Our target is a HutD family protein from Burkholderiales.

Target sequence: MKWWIRNLVDCTPQAWSNGGGITCEIAAWPRQGDWQWRVSVARIDRDGPFSDFPGVQRWFAVLEGEGVELVWPNKKALMGGRDTPLLFFGSPPCDARLLAGPTLDFNLMARGLHGKLIRHQHIGIQVPWPAKAHIGVFACTDSSWSIDTETLTLGKYQLAWTISNEPIPWQWLYGEALVFVLCREVTE

Starting binder: KLSKKEIFEVFEQDFEVLMFSFEVELAEVLASGDEEALEENLEEFEEELEEFLKEFEEYVKEHLE

In silico complex, binder last:
């Protein structure tokens, strides 16, 4: 099975037009044309709105900092480090309100695909990854897992991703990571 | 050692992945109209769910105390 590896430190930062932060795109699939999923890490430096992404599902998790409150007209969510990822629609855009200084934040966006993003660090519970899925592991600390006889290891803020053909049983060895599983939406 | 809250969060996250995998497979099976495939899908899910619950029970015993 082939894994693609991307490192946050190798990504080109892009400043937001409003000056409120920086985004580094880690990976997107497909690489050309309109992506169906995109992984990025952003630093929020000031309170302000997120960009608008109509038709997109988005997951958000705090990597570093004291936290951020995400605010919509009819709801809000307080997000701190180590909280489970928050799933929301990419439109309408929310406002970010920093609690105390900048945050570094993980973002997964998807359209035409759906799925889950979790924080994984536990050992001894193994839910196989489904067939025909896009699977990504973003290391929050040095992390490692095994599939059959192969062991994969990531350093902090590295992303490994793959596309499965068959269900993949796997075993977590150590570390903490954000793990996503995305499948094509199936119509009847 | 983990708090009750932390243990429940582990359960929720992994269970959501298990259910997601099942829902994706079930949708494909239902679209096929194949009754044998449906029976296999349900039997496989029952086995996977049973294994998940056993693993979670062991996890709780190891980490809650």
């Amino acid at each position: 099975m082939k894994w693609w590896i991307r490192n946050l430190v190798d990504c080109t930062p892009q400043a937001w037009s409003n000056g409120g932060g920086i985004t580094c795109e880690i990976a997107a699939w497909p690489r050309q044309g309109d992506w169906q999923w995109r992984v990025s890490v952003a630093r929020i430096d000031r309170d302000g709105p997120f960009s608008d992404f109509p038709g997109v599902q988005r997951w958000f998790a705090v990597l570093e900092g004291e936290g951020v409150e995400l605010v919509w007209p009819n709801k809000k969510a307080l997000m701190g480090g180590r909280d489970t990822p928050l799933l929301f629609f990419g439109s309408p855009p929310c406002d970010a309100r920093l609690l105390a200084g900048p945050t570094l934040d993980f973002n997964l966006m998807a359209r035409g695909l759906h799925g889950k993003l979790i924080r994984h660090q536990h050992i001894g519970i193994q839910v196989p990854w489904p067939a025909k899925a896009h699977i990504g592991v973003f290391a929050c600390t040095d992390s490692s897992w095994s599939i059959d006889t192969e062991t994969l290891t990531l350093g902090k803020y590295q992303l490994a991703w793959t596309i499965s053909n068959e269900p993949i049983p796997w075993q977590w060895l150590y570390g903490e990571a954000l793990v996503f599983v995305l499948c094509r939406e199936v119509t009847e | 050692k983990l708090s009750k809250k932390e243990i429940f969060e582990v359960f929720e996250q992994d269970f959501e992945v298990l259910m997601f995998s099942f829902e994706v497979e079930l949708a494909e099976v239902l679209a096929s109209g194949d009754e044998e495939a449906l029976e296999e899908n349900l039997e496989e899910f029952e086995e996977e769910l049973e294994e998940f619950l056993k693993e979670f029970e062991e996890y709780v015993k190891e980490h809650l105390e």

Every structure here is computed, and every verdict on binding is a prediction drawn from a modeled interface, with nothing measured.

In the first trial we swap the binder's alanine 27 to arginine, and computed binding goes up sharply. Ala27, on the first helix, rested against the target's Val186. Arginine reaches the target's His114 and hydrogen-bonds to it, plausibly thanks to its long, polar side chain. The binder also shifts, bringing its Glu9 to the target's Gln121 and His122, so the gain may be spread out. This design becomes the incumbent, the one to beat.

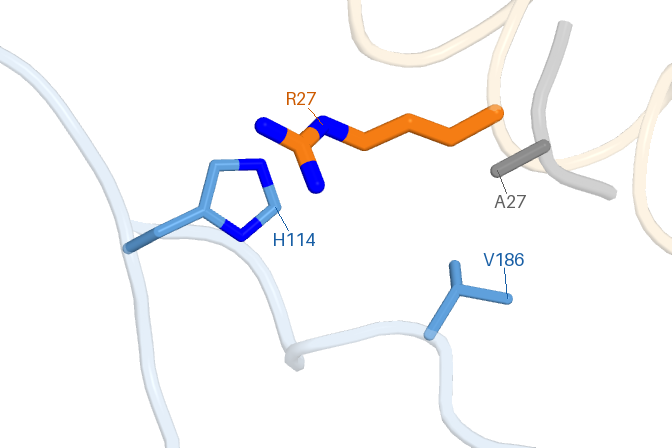
Alanine 27 to arginine near His114 and Val186, with the old side chain gray, the new one orange and target residues blue. Dashes in these pictures mark polar contacts in a single prediction; the text counts only contacts that most of the models share.

At the same position, arginine 27 to tyrosine is expected to hurt badly. The model no longer places the binder with confidence. Perhaps a stiff ring cannot follow arginine's path to the target's His114. Arg27 stays.

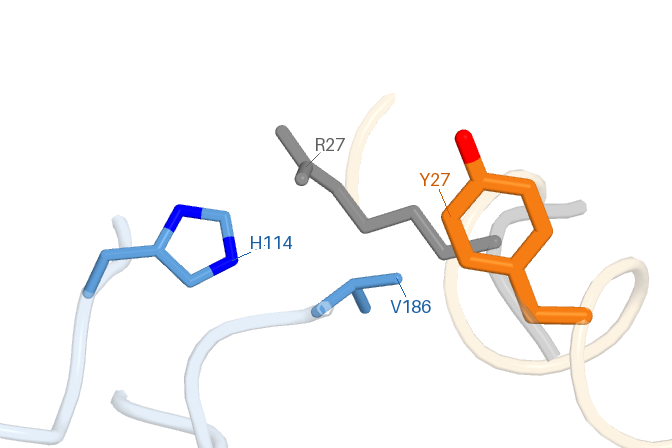
Arginine 27 to tyrosine, with the target's His114 and Val186.

Next comes glutamate 55 to proline, and computed binding falls steeply. Glu55 lies on the binder's second helix, against the target's Ile125, and with proline no reliable pose emerges. Proline lacks the backbone hydrogen a helix needs, so it may distort this stretch.

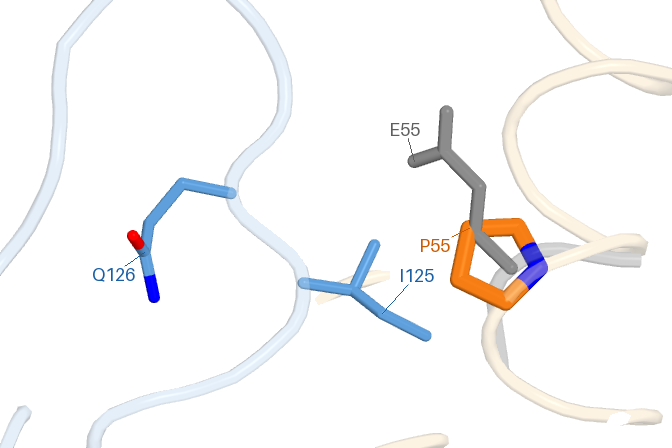
Glutamate 55 to proline, with the target's Ile125 and Gln126.

Trial four, leucine 2 to asparagine, also sends computed binding far down. Leu2, in the binder's opening loop, only grazes the target's His122, yet the variant has no dependable placement. So light a contact hardly explains the loss.

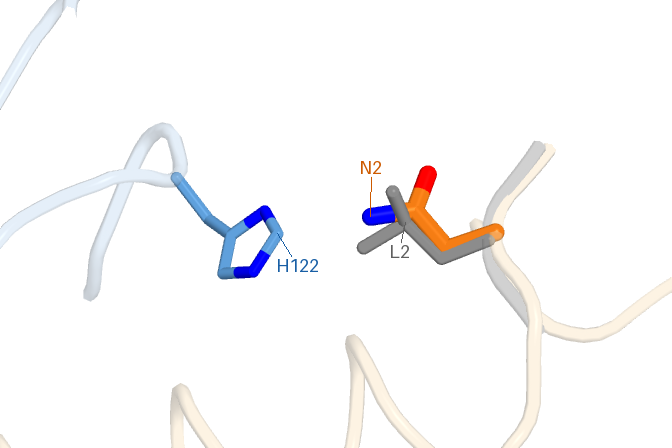
Leucine 2 to asparagine, overlaid on the earlier pose beside the target's His122.

Swapping phenylalanine 52 to glutamine is expected to hurt a great deal. From the second helix, Phe52 covers the target's Ile125 and Val127. With glutamine the pose becomes uncertain, probably because a polar amide is poor cover for that greasy patch.

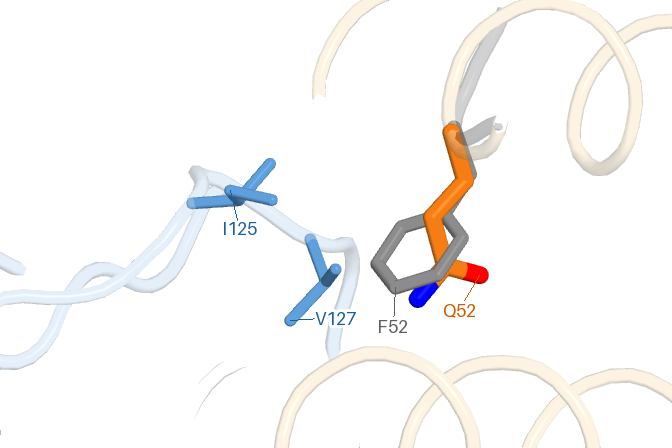
Phenylalanine 52 to glutamine, overlaid on the earlier pose with the target's Ile125 and Val127.

With glutamate 9 to glutamine, computed binding holds steady. Both side chains hydrogen-bond from the first helix to the target's Gln121 and His122, so the charge seems dispensable. We keep the incumbent.

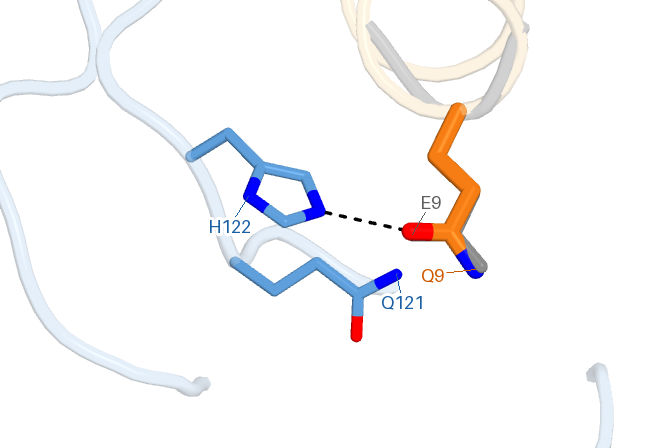
Glutamate 9 to glutamine, with the target's Gln121 and His122.

Trial seven takes phenylalanine 20 to tyrosine, and computed binding goes down. Phe20, on the first helix, nestles among the target's His114, Gly115, Lys116, Pro130, Val181 and Cys183. The variant docks differently, with Tyr20 against the target's Met1, Lys2 and Trp4. I infer that the original site has little room for an added hydroxyl.

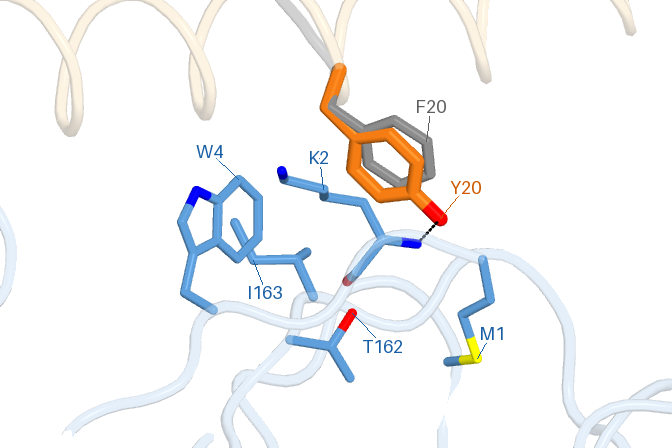
Phenylalanine 20 to tyrosine, with the old binder overlaid on the new pose near the target's Met1, Lys2 and Trp4.

Now we combine aspartate 14 to phenylalanine, glutamate 16 to phenylalanine, leucine 18 to methionine and phenylalanine 20 to tryptophan. Together they are expected to hurt severely, and no trustworthy pose remains. On the first helix, Asp14 had a hydrogen bond to the backbone of the target's Ile125, Glu16 a salt bridge to its Lys116, and Leu18 a contact with its Pro128. Phenylalanine can make neither polar link, and tryptophan may crowd the Phe20 site, but we cannot single out a culprit.

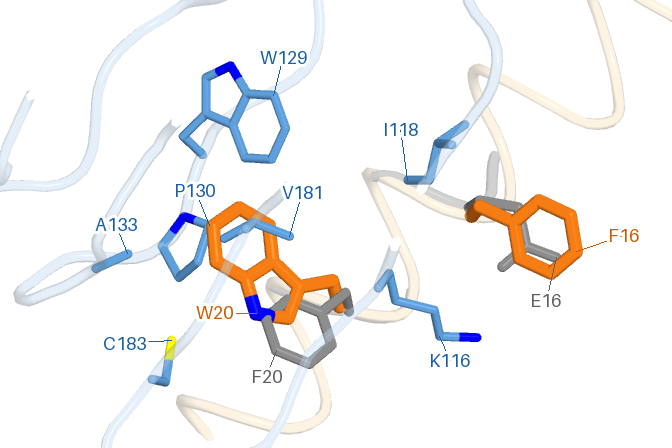
Phenylalanine 20 to tryptophan and glutamate 16 to phenylalanine, overlaid on the earlier pose near the target's Lys116, Ile118, Val181 and Cys183.

Trial nine joins glutamate 6 to glutamine, glutamate 9 to histidine, aspartate 14 to glutamine and arginine 27 to serine. Computed binding drops a long way. Along the first helix, position 6 leaves the target's His122, and positions 9, 14 and 27 give up their hydrogen bonds, including those to its Ile125 backbone and His114. Any of these losses could contribute.

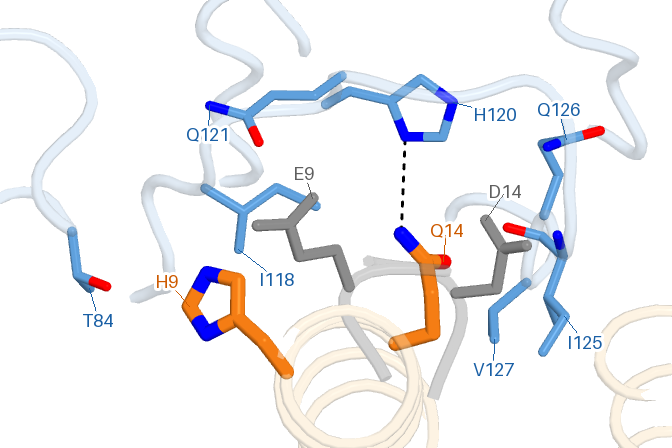
Aspartate 14 to glutamine and glutamate 9 to histidine, with the target's Thr84, Gln121 and Ile125.

Changing valine 17 to lysine is expected to hurt heavily. Val17, on the first helix, sits against the target's Val127 and Trp129, and with lysine the model cannot settle on a pose. Burying a charge among those nonpolar groups is the likely cost.

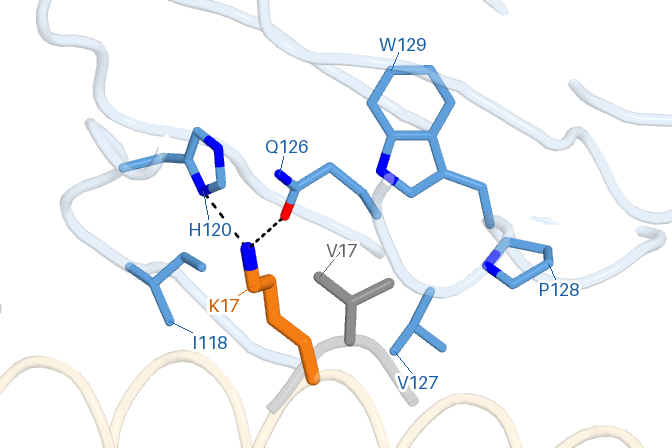
Valine 17 to lysine, with the target's Ile118, Val127 and Trp129.

For glutamate 55 to phenylalanine, computed binding plunges. You might expect a ring to suit the target's Ile125, which Glu55 touches, but no convincing pose results. Since proline fares as poorly, this position may prefer an acidic side chain, though the contacts don't show why.

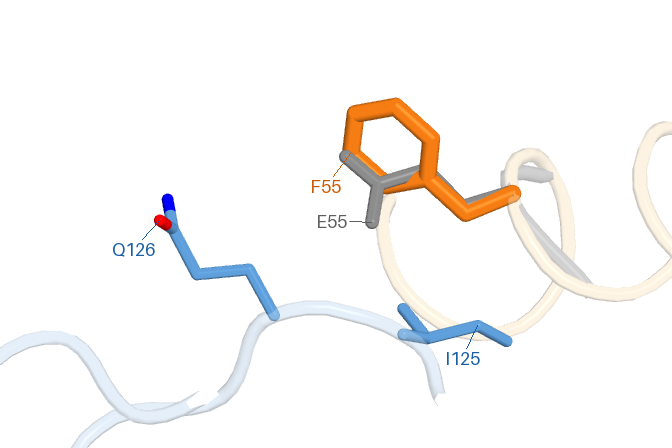
Glutamate 55 to phenylalanine, overlaid on the earlier pose with the target's Ile125 and Gln126.

Trial twelve, serine 21 to threonine, is expected to help. Ser21, on the first helix, hydrogen-bonds to the backbone of the target's Pro128 and touches its Pro130. Threonine keeps both interactions and also presses against Pro128 and Trp129, presumably through its extra methyl group. Elsewhere, the binder's Glu23 gains a hydrogen bond to the target's His114. We have a new incumbent.

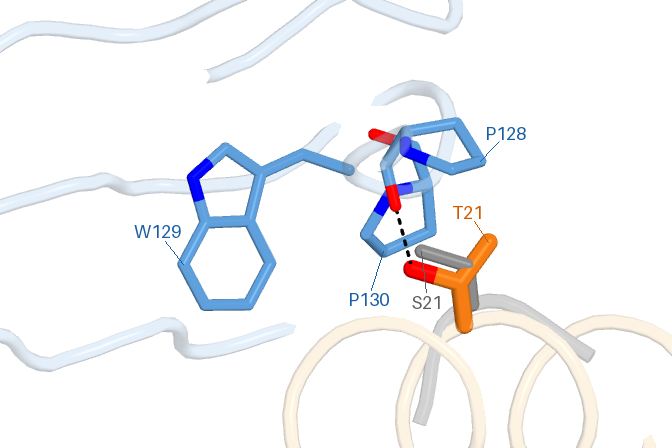
Serine 21 to threonine, with the target's Pro128, Trp129 and Pro130.

Swapping glutamate 51 to lysine leaves computed binding about level. Neither side chain makes lasting contact with the target from this spot on the second helix, and the swap is not kept.

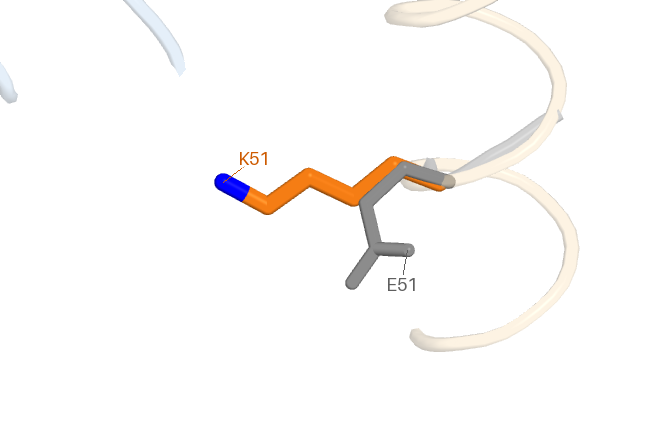
Glutamate 51 to lysine, with no target residue near enough to draw.

Trial fourteen combines valine 17 to isoleucine, glutamate 48 to tryptophan, glutamate 51 to lysine and glutamate 55 to aspartate. Computed binding goes up. Ile17 keeps the target's Val127 and Trp129 and extends to its Ile118. On the second helix, Trp48 lies along the target's Gln126, Val127 and Pro128, where glutamate had no lasting contact. Lys51 now hydrogen-bonds to that Gln126, while Asp55 only brushes Ile125. The binder's Glu9 loses its hydrogen bonds.

Broader nonpolar coverage may explain the gain. Lys51 made no difference alone, and the other swaps are not isolated, so none gets individual credit. All four pass into the new incumbent.

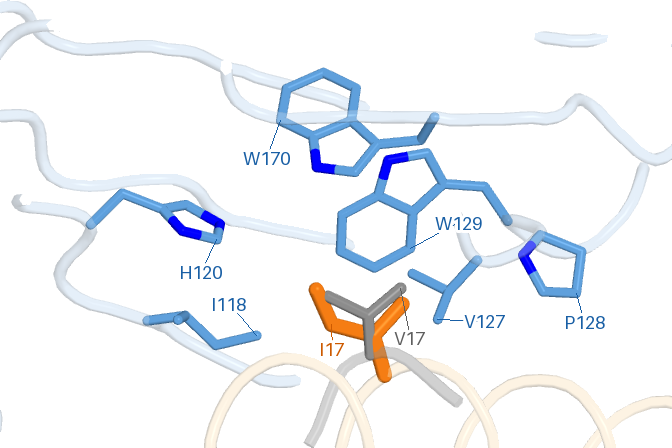
Valine 17 to isoleucine, with the target's Ile118, Val127 and Trp129.

With glutamate 25 to threonine, computed binding is essentially unchanged. Glu25, on the first helix, skims the target's Pro130, Ala131 and Pro167. Threonine lets go of them, suggesting those contacts matter little. The incumbent stands.

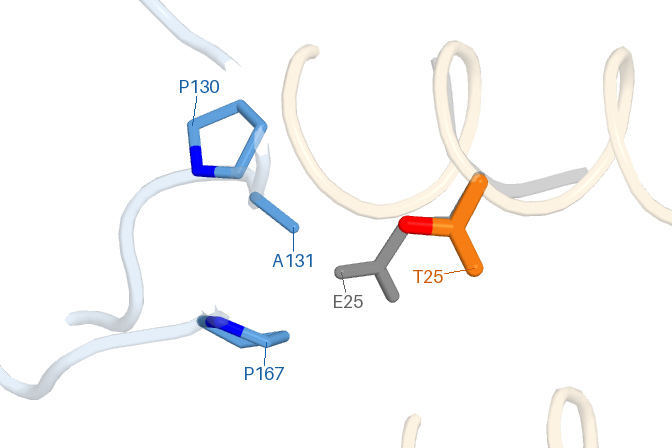
Glutamate 25 to threonine, with the target's Pro130, Ala131 and Pro167.

Alanine 37 to glutamate is expected neither to help nor to hurt. This second-helix position stays clear of the target with either residue, and we keep alanine.

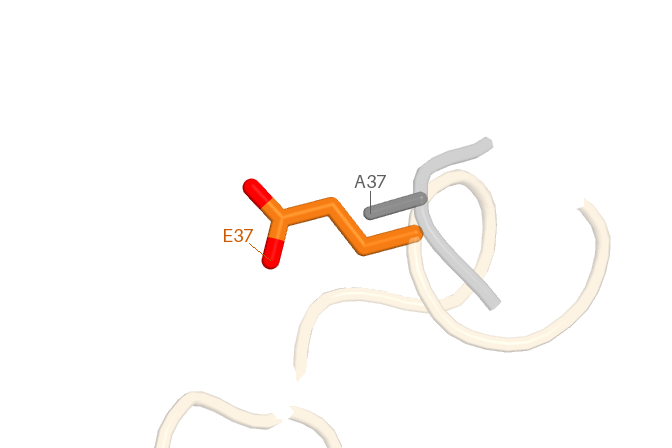
Alanine 37 to glutamate, with no target residue close enough to show.

Computed binding also stays put for glutamate 6 to tyrosine. Both side chains lean on the target's His122, so the ring seems to offer nothing extra. Glu6 remains.

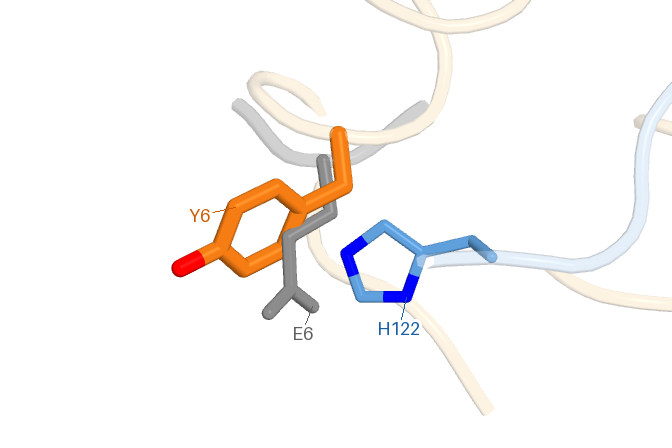
Glutamate 6 to tyrosine, beside the target's His122.

Trial eighteen takes leucine 2 to valine, and computed binding goes down. In this incumbent, Leu2 rests against the target's His122, and the shorter valine loses that contact. Together with the asparagine result, this suggests that both leucine's reach and its nonpolar character matter.

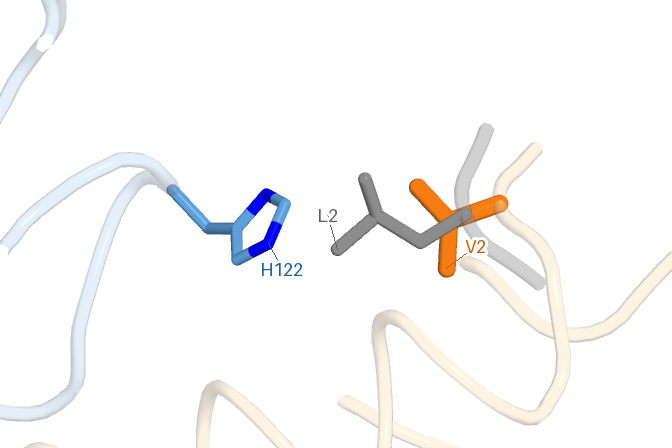
Leucine 2 to valine, beside the target's His122.

The best design, then, comes from trial fourteen, with computed binding far above the start. It carries Ile17, Thr21, Arg27, Trp48, Lys51 and Asp55.

Final binder: KLSKKEIFEVFEQDFEILMFTFEVELREVLASGDEEALEENLEEFEEWLEKFLKDFEEYVKEHLE

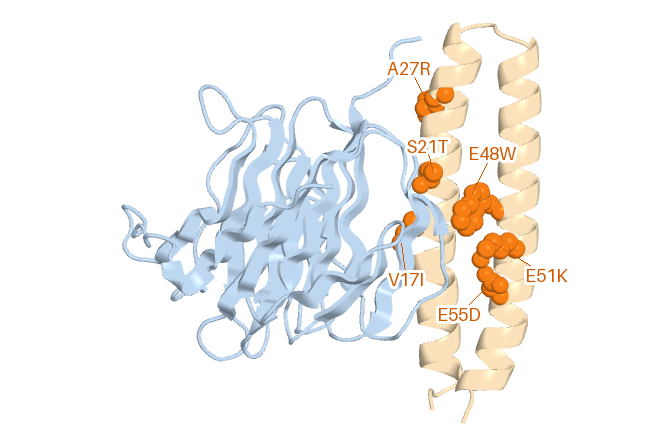
The final complex, with the target pale blue, the binder pale orange and side chains changed from the start as orange spheres.

So what does this target want? The predictions favor nonpolar cover for its Ile118 and its stretch from Ile125 to Pro130, supplied by the binder's Ile17 and Phe52 and joined by Trp48, Phe56 and Tyr59. They favor phenylalanine at binder position 20, near the target's Val181 and Cys183, and leucine at position 2, against its His122.

Among the binder's polar residues, Asp14 and Thr21 hydrogen-bond to the target's backbone, with threonine adding close packing. Arginine is the favored choice at 27, although in the final model it rests on the target's Val186 and its bond to His114 is gone. Binder positions 6, 9, 25 and 37 tolerate the single swaps tried.

The predictions argue against a charge at binder position 17, a polar amide at 52, tyrosine at 20 or 27, proline or phenylalanine at 55, a shorter side chain at 2, and giving up several hydrogen bonds along the first helix at once.